# Side-chain edits in a minibinder against a cyanobacterial lipoprotein

The target was a putative lipoprotein from Cyanophyceae, and the sequence used may represent only one domain of it.

Target sequence: MVRVTNPLLQPLLRAIAPLAVLTLAGCSFSVEGLSFGFGNRTLDAEKLETEISQGLTTQTGLATTAVTCPEDKAIEAGNVFSCEAALEGGQTLAIQVTQSDDEGNVNWSADEGLANLRGLISSETLETQIAQGIAEQLNVEATIDCGAPYRILLTGESFNCTATDNSGNSASVAVTAEDDAGNVVWRLQ

The site lay where a helix (A135 to L138) runs into a loop (N139, V140), beside strands bearing A163, D165, N169, A171, R187 and L188. The binder was a 67-residue miniprotein.

Starting design: MEEIDGPLTEDEARELMREFWTAGLLVGFDRETDPDPEYQSVVLELRGEDPEERRPVRIRYRRRPPQ

In silico complex, binder last:
């Protein structure tokens, strides 16, 4: 049984590198947010909510039940506001939205919201640490597949990753949360 | 519980565990606290003749000196 510490709970934000992938800086969604009324132009909140929900699910693997953005946000380059994503299991994920131009295009980021979730597990971090532990303890070079990029795992909950070596030998790796802070232990099973 | 005659060197233990992995036998691994800090004890779960059978095997090995 090997303990893995969740770096997303560290005081430094260097572990947000996977969250920088989630900032979608290279994968920004363009949202057509024009709403014509009596001289007023506002972002289309429903369209934004839909785009964030789809993008968030695709990029993180976290199941969202709803995304709620403020209504009546005027289109204005540089403005920043927050949406909230309701996740399965009852937690909410804060989404920072930045308007990139005066035509309704936005960029959004879940970085800080992810860091605040209880029980968040980054598969990339976990896969790296399990692979290192297997190499150190068993003298095996294995590739670890933990599935979705993120998941929520609360105290006592478990899931399996798969370890596979270059010859096709494989084993299941049980991962169990020790707490609600992303600390886990793992074992071969 | 079966115990491998020991103690092994750390390199010997790692090679043995790798051999069990390569043979498809290694289905569990747990570290145990050893009363002597120079040593590490581990319990392996090996696949038995029956696919659902598990055979625990303890290995004790000398840790490498710290760098």
């Amino acid at each position: 049984m090997v303990r893995v510490t969740n770096p997303l709970l560290q005081p430094l934000l260097r572990a947000i590198a996977p969250l920088a992938v989630l900032t979608l800086a290279g994968c920004s969604f363009s949202v057509e947010g024009l709403s014509f009324g009596f001289g007023n132009r506002t972002l289309d909140a429903e369209k934004l909510e839909t785009e964030i929900s789809q993008g968030l699910t695709t990029q993180t693997g976290l199941a969202t039940t709803a995304v709620t953005c403020p209504e009546d946000k005027a289109i204005e380059a540089g403005n920043v506001f927050s949406c909230e994503a309701a996740l399965e299991g009852g937690q909410t994920l804060a989404i920072q939205v930045t308007q990139s131009d005066d035509e309704g295009n936005v960029n959004w980021s879940a970085d800080e919201g992810l860091a605040n979730l209880r029980g968040l597990i980054s598969s990339e971090t976990l896969e790296t640490q399990i692979a290192q532990g297997i190499a150190e303890q068993l003298n095996v070079e294995a590739t670890i597949d933990c599935g979705a990029p993120y998941r929520i795992l609360l105290t006592g909950e478990s899931f399996n990753c798969t370890a596979t070596d270059n010859s096709g030998n494989s084993a299941s790796v049980a991962v169990t949360a020790e707490d609600d802070a992303g600390n886990v232990v793992w074992r071969l099973q | 519980m079966e115990e491998i005659d020991g103690p092994l060197t750390e390199d010997e233990a790692r090679e043995l565990m790798r051999e069990f992995w390569t043979a498809g036998l290694l289905v569990g691994f747990d570290r145990e606290t050893d009363p002597d800090p120079e040593y590490q004890s581990v319990v392996l779960e090996l696949r038995g003749e029956d696919p659902e059978e598990r055979r625990p095997v303890r290995i004790r090995y000398r840790r490498r000196p710290p760098q």

At the outset, the binder's first helix presented R14, M17, R18 and W21 to this site, while L26 and the following strand lay near the target's L138 and chain ends. All structures and effects on binding described here were computed, not measured. Each step edited the running best.

## Step 1. R14K+R18Y+L26D+G28S

With R14K+R18Y+L26D+G28S, the modelled interaction became much weaker, and no reliable pose emerged. The binder's R14 had hydrogen-bonded to the backbone of target A135 and E136, which lysine may do less well. L26D also put a charge where leucine had touched the target's nonpolar L138 and L188. The starting design remained the running best.

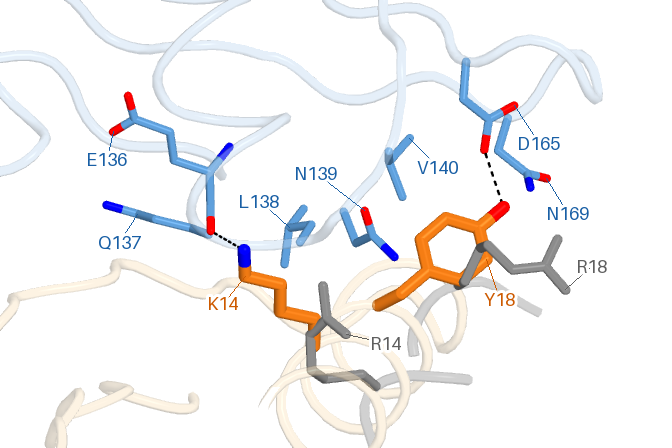
R14K and R18Y near target E136 to V140, with old side chains gray, new ones orange and target residues blue. Dashes in these pictures mark polar contacts in a single prediction; the text follows the consensus of the predictions, so the two can differ.

## Step 2. E15P+M17L+R18K+R31M

E15P+M17L+R18K+R31M was expected to be a weaker binder and was dropped. Its placement was uncertain. Proline may have disturbed the binder helix that held M17 against target L138 and R18 against target N139 and V140.

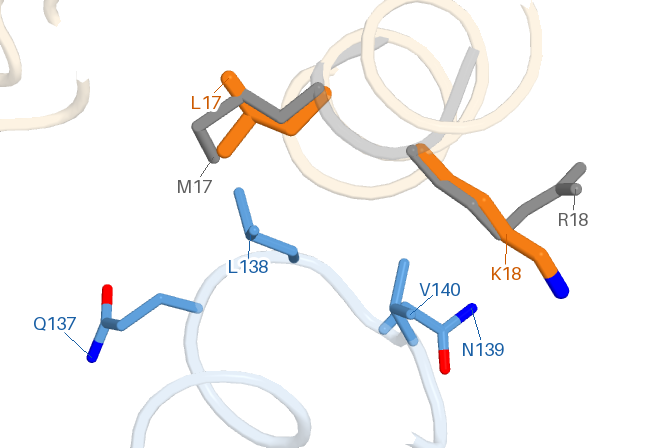
R18K and M17L beside target Q137, L138, N139 and V140.

## Step 3. W21F+D30Q+R31F+D34G

W21F+D30Q+R31F+D34G greatly weakened the modelled interaction and was discarded. The binder's W21 had rested on target V140, A163, N169, A171 and L188 and hydrogen-bonded to D165. Phenylalanine lacks the indole NH, and glutamine cannot reproduce the salt bridge from binder D30 to target R187. Either loss might explain why no dependable pose was found.

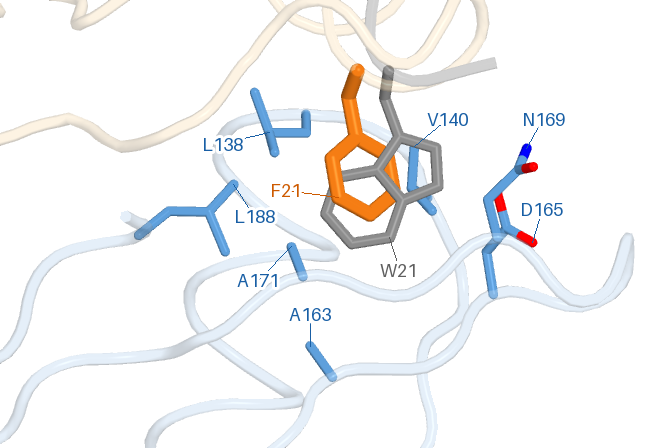
W21F among target V140, A163, D165, A171 and L188.

## Step 4. R18W+T22Y

The pair R18W+T22Y was predicted to bind far more weakly and was not kept. On the binder helix, R18 had lain along target N139 and V140, while T22 only grazed N169. Two bulky rings may have crowded this face, though the pose was too uncertain to show it.

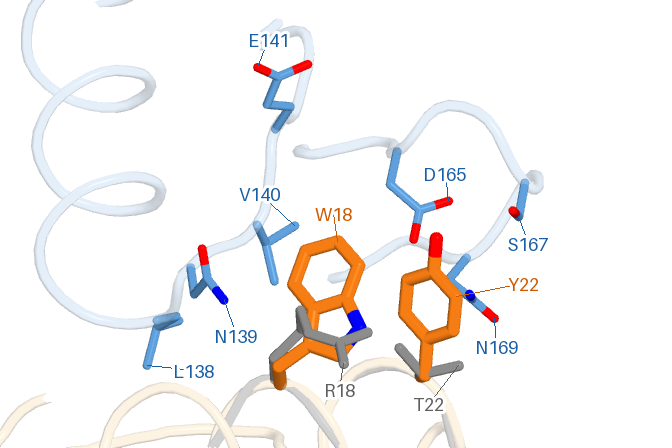
R18W and T22Y, laid onto the earlier pose, near target N139, V140 and N169.

## Step 5. W21F+F29E+D30Y+R31E

For W21F+F29E+D30Y+R31E, the modelled interaction was much weaker, with no settled pose, so the starting design stood. The binder again gave up the bonds from W21 to target D165 and from D30 to target R187. Glutamate also replaced the F29 ring beside target Q137 and L138, where burying a charge would probably be costly.

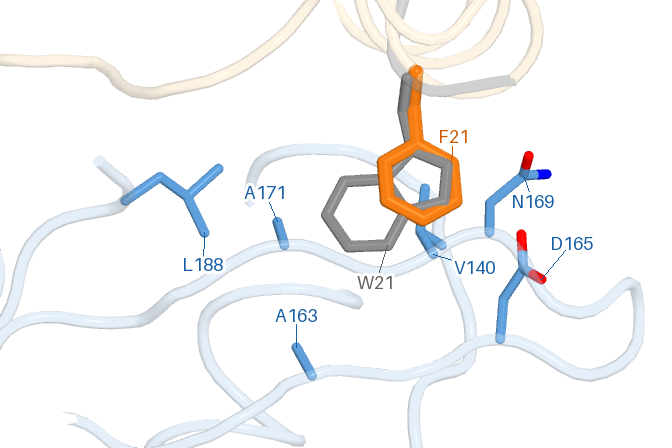
W21F, laid onto the earlier pose, near target V140, D165 and L188.

## Step 6. R18K+F29L

R18K+F29L strengthened the modelled interaction and became the running best. The binder's K18 still lay against target N139 and V140, without the earlier backbone hydrogen bond to L138. On the binder strand, L29 kept contact with target Q137 but lost those with L138 and M1. Binder M17 and Y61 newly engaged Q137, the latter through a hydrogen bond. A smaller side chain at 29 may have let the binder settle around this glutamine, although neither edit was tested alone.

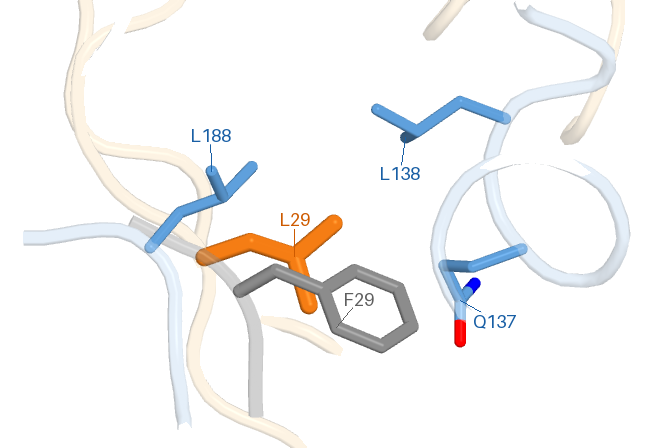
F29L beside target Q137, L138 and L188.

## Step 7. L26M+R31E

L26M+R31E was expected to be a much weaker binder and was set aside. No pose could be trusted. Methionine made the binder's contact with target L138 and L188 more flexible. Glutamate replaced an arginine that now hydrogen-bonded to target Q137, and may have been repelled by the neighbouring E136.

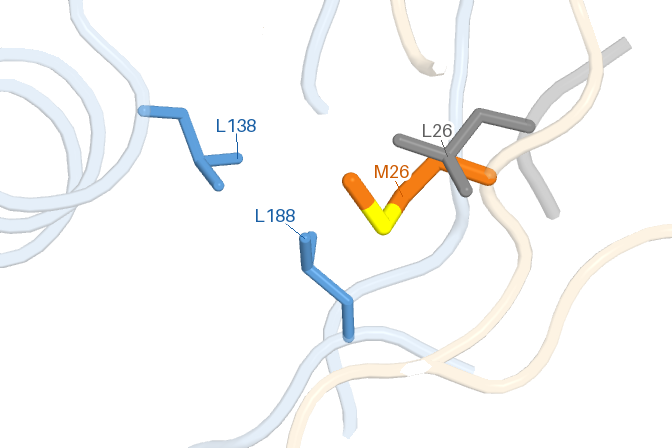
L26M next to target L138 and L188.

## Step 8. E10Y+K18R

After E10Y+K18R, the modelled interaction was stronger, and this became the running best. The restored R18 touched target N139 and V140, as lysine had. Binder E10 had made no lasting contact, and Y10 only brushed target E136, so removing a like charge may have helped. Binder W21 also reached target L138, and L29 formed a backbone hydrogen bond with target L188.

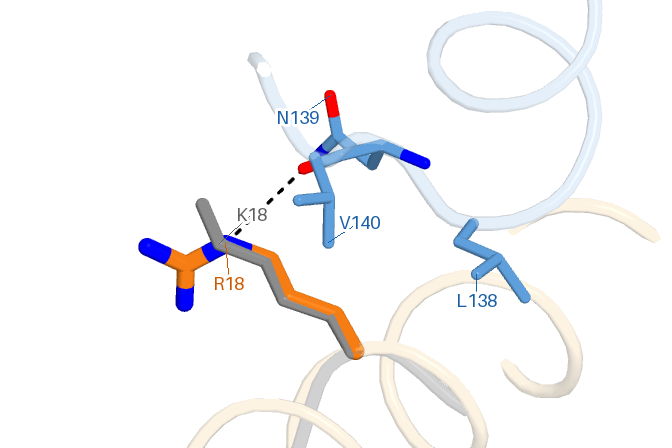
K18R beside target L138, N139 and V140.

## Step 9. Y10N+M17R+L29V+D30T

Y10N+M17R+L29V+D30T left the modelled interaction far weaker and the pose unresolved, and was rejected. Arginine brought a charge to where binder M17 met target Q137 and L138. Valine shortened the side chain lying on target L188, and threonine could not ion-pair with target R187. Any of these may have contributed.

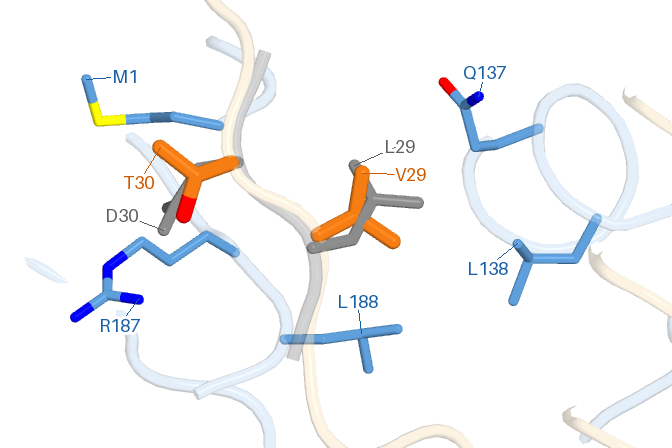
L29V and D30T, laid onto the earlier pose, near target Q137, R187 and L188.

## Step 10. W21F+V27L+L29I+T33P

A much weaker binder was predicted for W21F+V27L+L29I+T33P, which went no further and had no credible pose. Binder V27 and T33 had contributed little contact. Suspicion therefore fell on shrinking W21, with its broad footprint and bond to target D165, and on branching residue 29 differently against target L188.

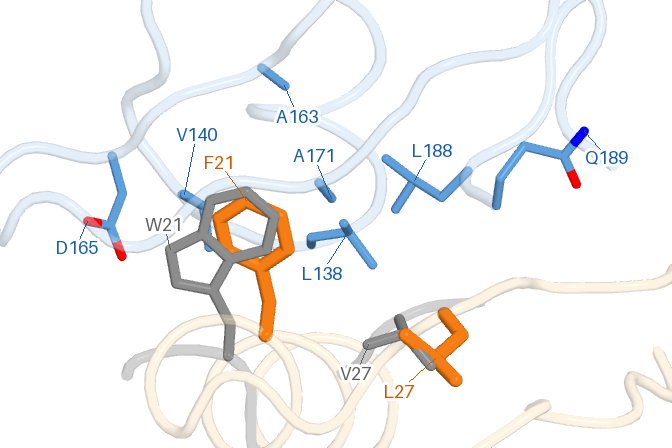
W21F and V27L near target V140, D165, L188 and Q189.

## Step 11. R14L+W21A+L26M+R31F

The modelled interaction weakened sharply with R14L+W21A+L26M+R31F, and the running best was unchanged. No firm placement was found. Alanine removed the binder's large ring from the surface around target V140 and A171, while nonpolar side chains at 14 and 31 could not hydrogen-bond to target A135, E136 or Q137.

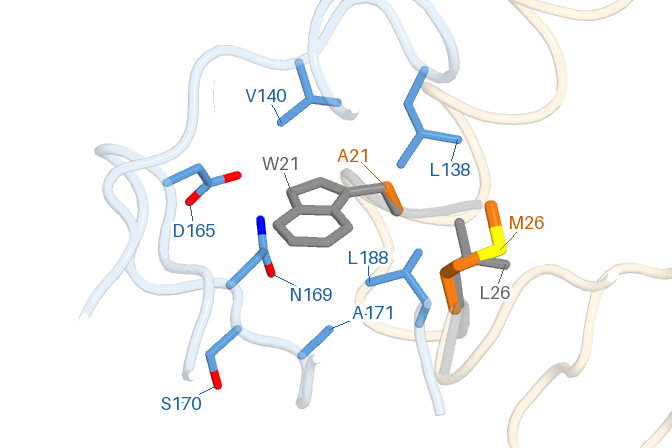
W21A and L26M, laid onto the earlier pose, near target L138, V140, A171 and L188.

## Step 12. R14E+G24A

R14E+G24A was expected to bind much more weakly and was abandoned, its pose undetermined. Binder G24 had scarcely reached target N169, whereas R14 bonded to the backbone of target A135 and E136. Carbonyls at a helix's C-terminal end suit a positive donor, making charge reversal the likelier cause, though alanine could also have strained the binder loop.

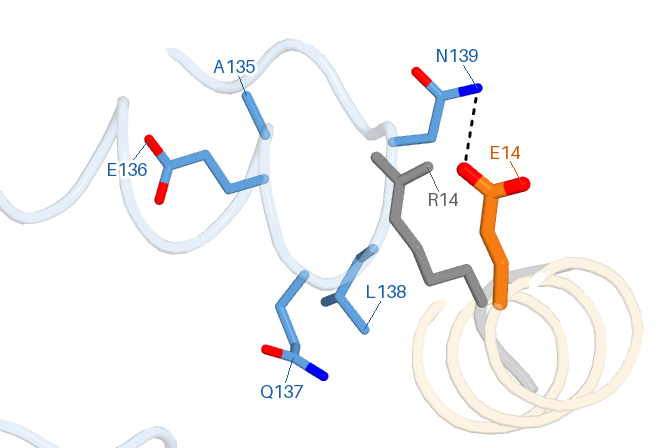
R14E beside target A135, E136 and N139.

## Step 13. T22S+R31F

T22S+R31F made the modelled interaction much weaker and was not retained. The binder shifted, and the backbone of its S22 hydrogen-bonded to target N169. Binder F31 lay against target A15 and Q137 without arginine's hydrogen bond, and binder Y61 and L29 also lost hold of Q137. New contacts from binder Y10 to target E136 and from L29 to target L138 apparently did not compensate.

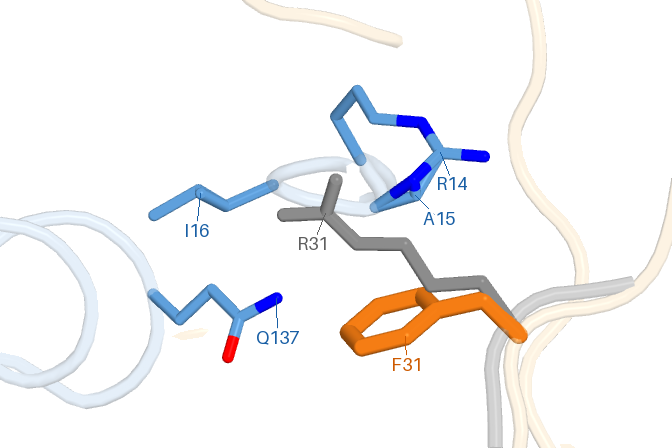
R31F near target A15, I16 and Q137, with the old binder laid onto the new pose.

## Step 14. R14A+M17Q+R18G+R31M

R14A+M17Q+R18G+R31M was expected to be a far weaker binder and was discarded. Binder Q17 gained hydrogen bonds to target Q137, but A14 and G18 barely reached the target's helix end and loop, and M31 touched Q137 without bonding to it. Binder L26 also left target L188. Losing three arginines probably outweighed the gains, and glycine may have loosened the binder helix.

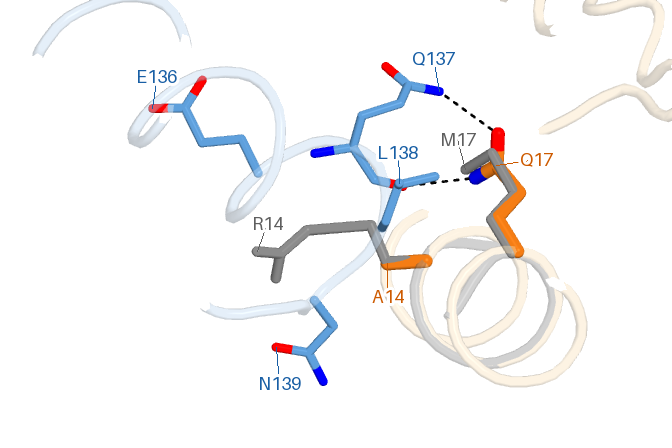
R14A and M17Q near target E136 to N139, with the old binder laid onto the new pose.

## Step 15. W21M+D30M

With W21M+D30M, the modelled interaction fell off steeply, and the edits were dropped. The pose was unreliable. Methionine offers neither the flat ring and NH that binder W21 presented to target V140 and D165 nor the charge that binder D30 paired with target R187.

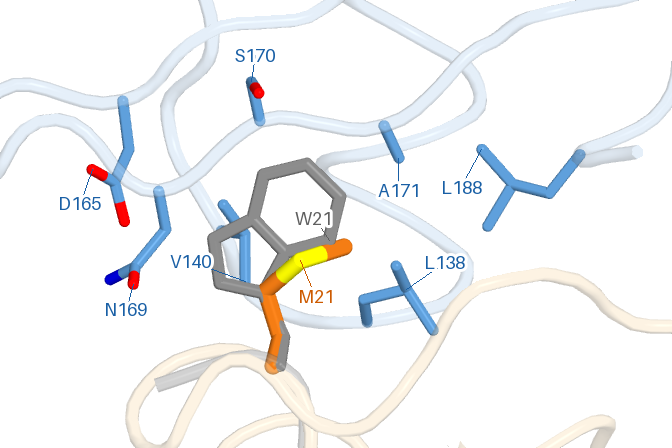
W21M, laid onto the earlier pose, near target V140, D165 and A171.

## Step 16. R14D+R31Q+R54H+Y61M

R14D+R31Q+R54H+Y61M gave a much weaker modelled interaction and no convincing pose, leaving the running best in place. Aspartate at binder position 14 probably suited the carbonyls of target A135 and E136 as poorly as glutamate had. Both of the binder's hydrogen-bond partners for target Q137, R31 and Y61, were replaced as well.

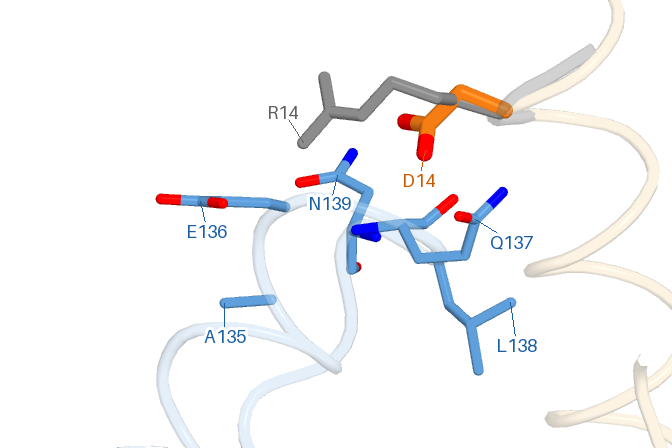
R14D, laid onto the earlier pose, beside target A135, E136 and N139.

## Step 17. D30E+Q40R+Y61H+R64P

D30E+Q40R+Y61H+R64P was expected to be a stronger binder and became the running best. In a shifted pose, the binder's previously unengaged position 40, on its second strand, formed a salt bridge with target E136 and a hydrogen bond to Q137. Binder H61 kept the bond to Q137, Y10 now hydrogen-bonded to E136, and P64 merely grazed it. Binder E30 touched target L13 and R187 without the former salt bridge, and W21 left target L138. The richer polar network plausibly explained the gain, though no edit was isolated.

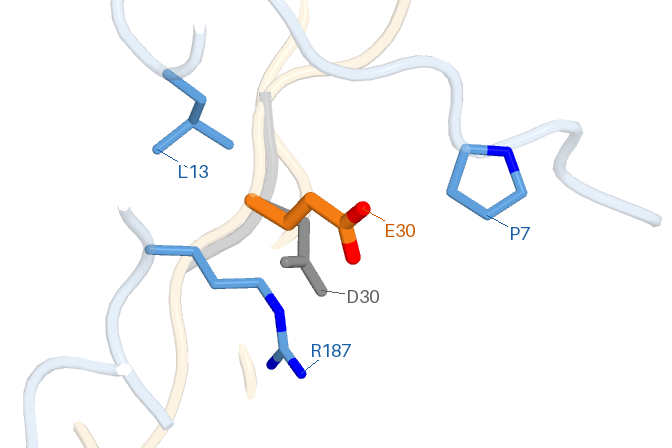
D30E near target P7, L13 and R187, with the old binder laid onto the new pose.

## The resulting design and what the target favors

The best design overall came from step 17 and carried E10Y+F29L+D30E+Q40R+Y61H+R64P relative to the start. Its modelled interaction was much stronger than the starting design's, and its interface was predicted with confidence.

Final design: MEEIDGPLTYDEARELMREFWTAGLLVGLERETDPDPEYRSVVLELRGEDPEERRPVRIRHRRPPPQ

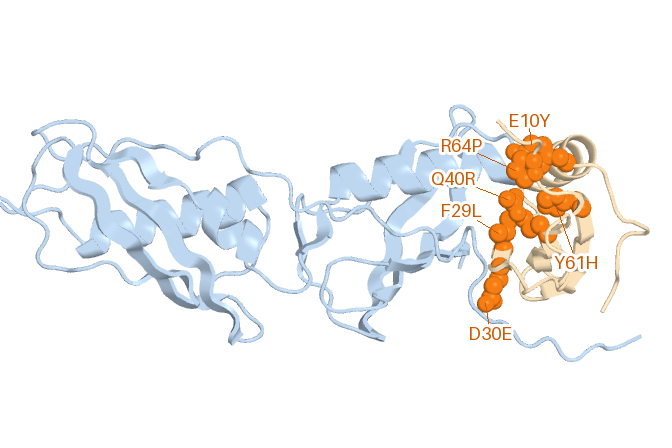
The final complex, with the target pale blue, the binder pale orange and side chains that differ from the start as orange spheres.

Because every step combined edits, preferences at single positions remained inferences. On the binder helix, the predictions favored arginine at 14 to cap the target's helix end, methionine at 17 against target Q137 and L138, and a long basic side chain at 18 along target N139 and V140. They favored tryptophan at 21, covering target V140, A163 and A171 while bonding to D165, and leucines at 26 and 29 against target L138 and L188.

The target's E136 and Q137 were best met by hydrogen-bond donors, namely binder Y10, R31, R40 and H61, with R31 and R40 also forming salt bridges to E136. An acidic residue at binder position 30 was present in every running best, although its salt bridge to target R187 appeared dispensable. The predictions argued against replacing binder R14, W21 or R31, especially with acids at 14 or 31, and against bulky rings at 18 and 22 or charges at the nonpolar positions 17, 26 and 29.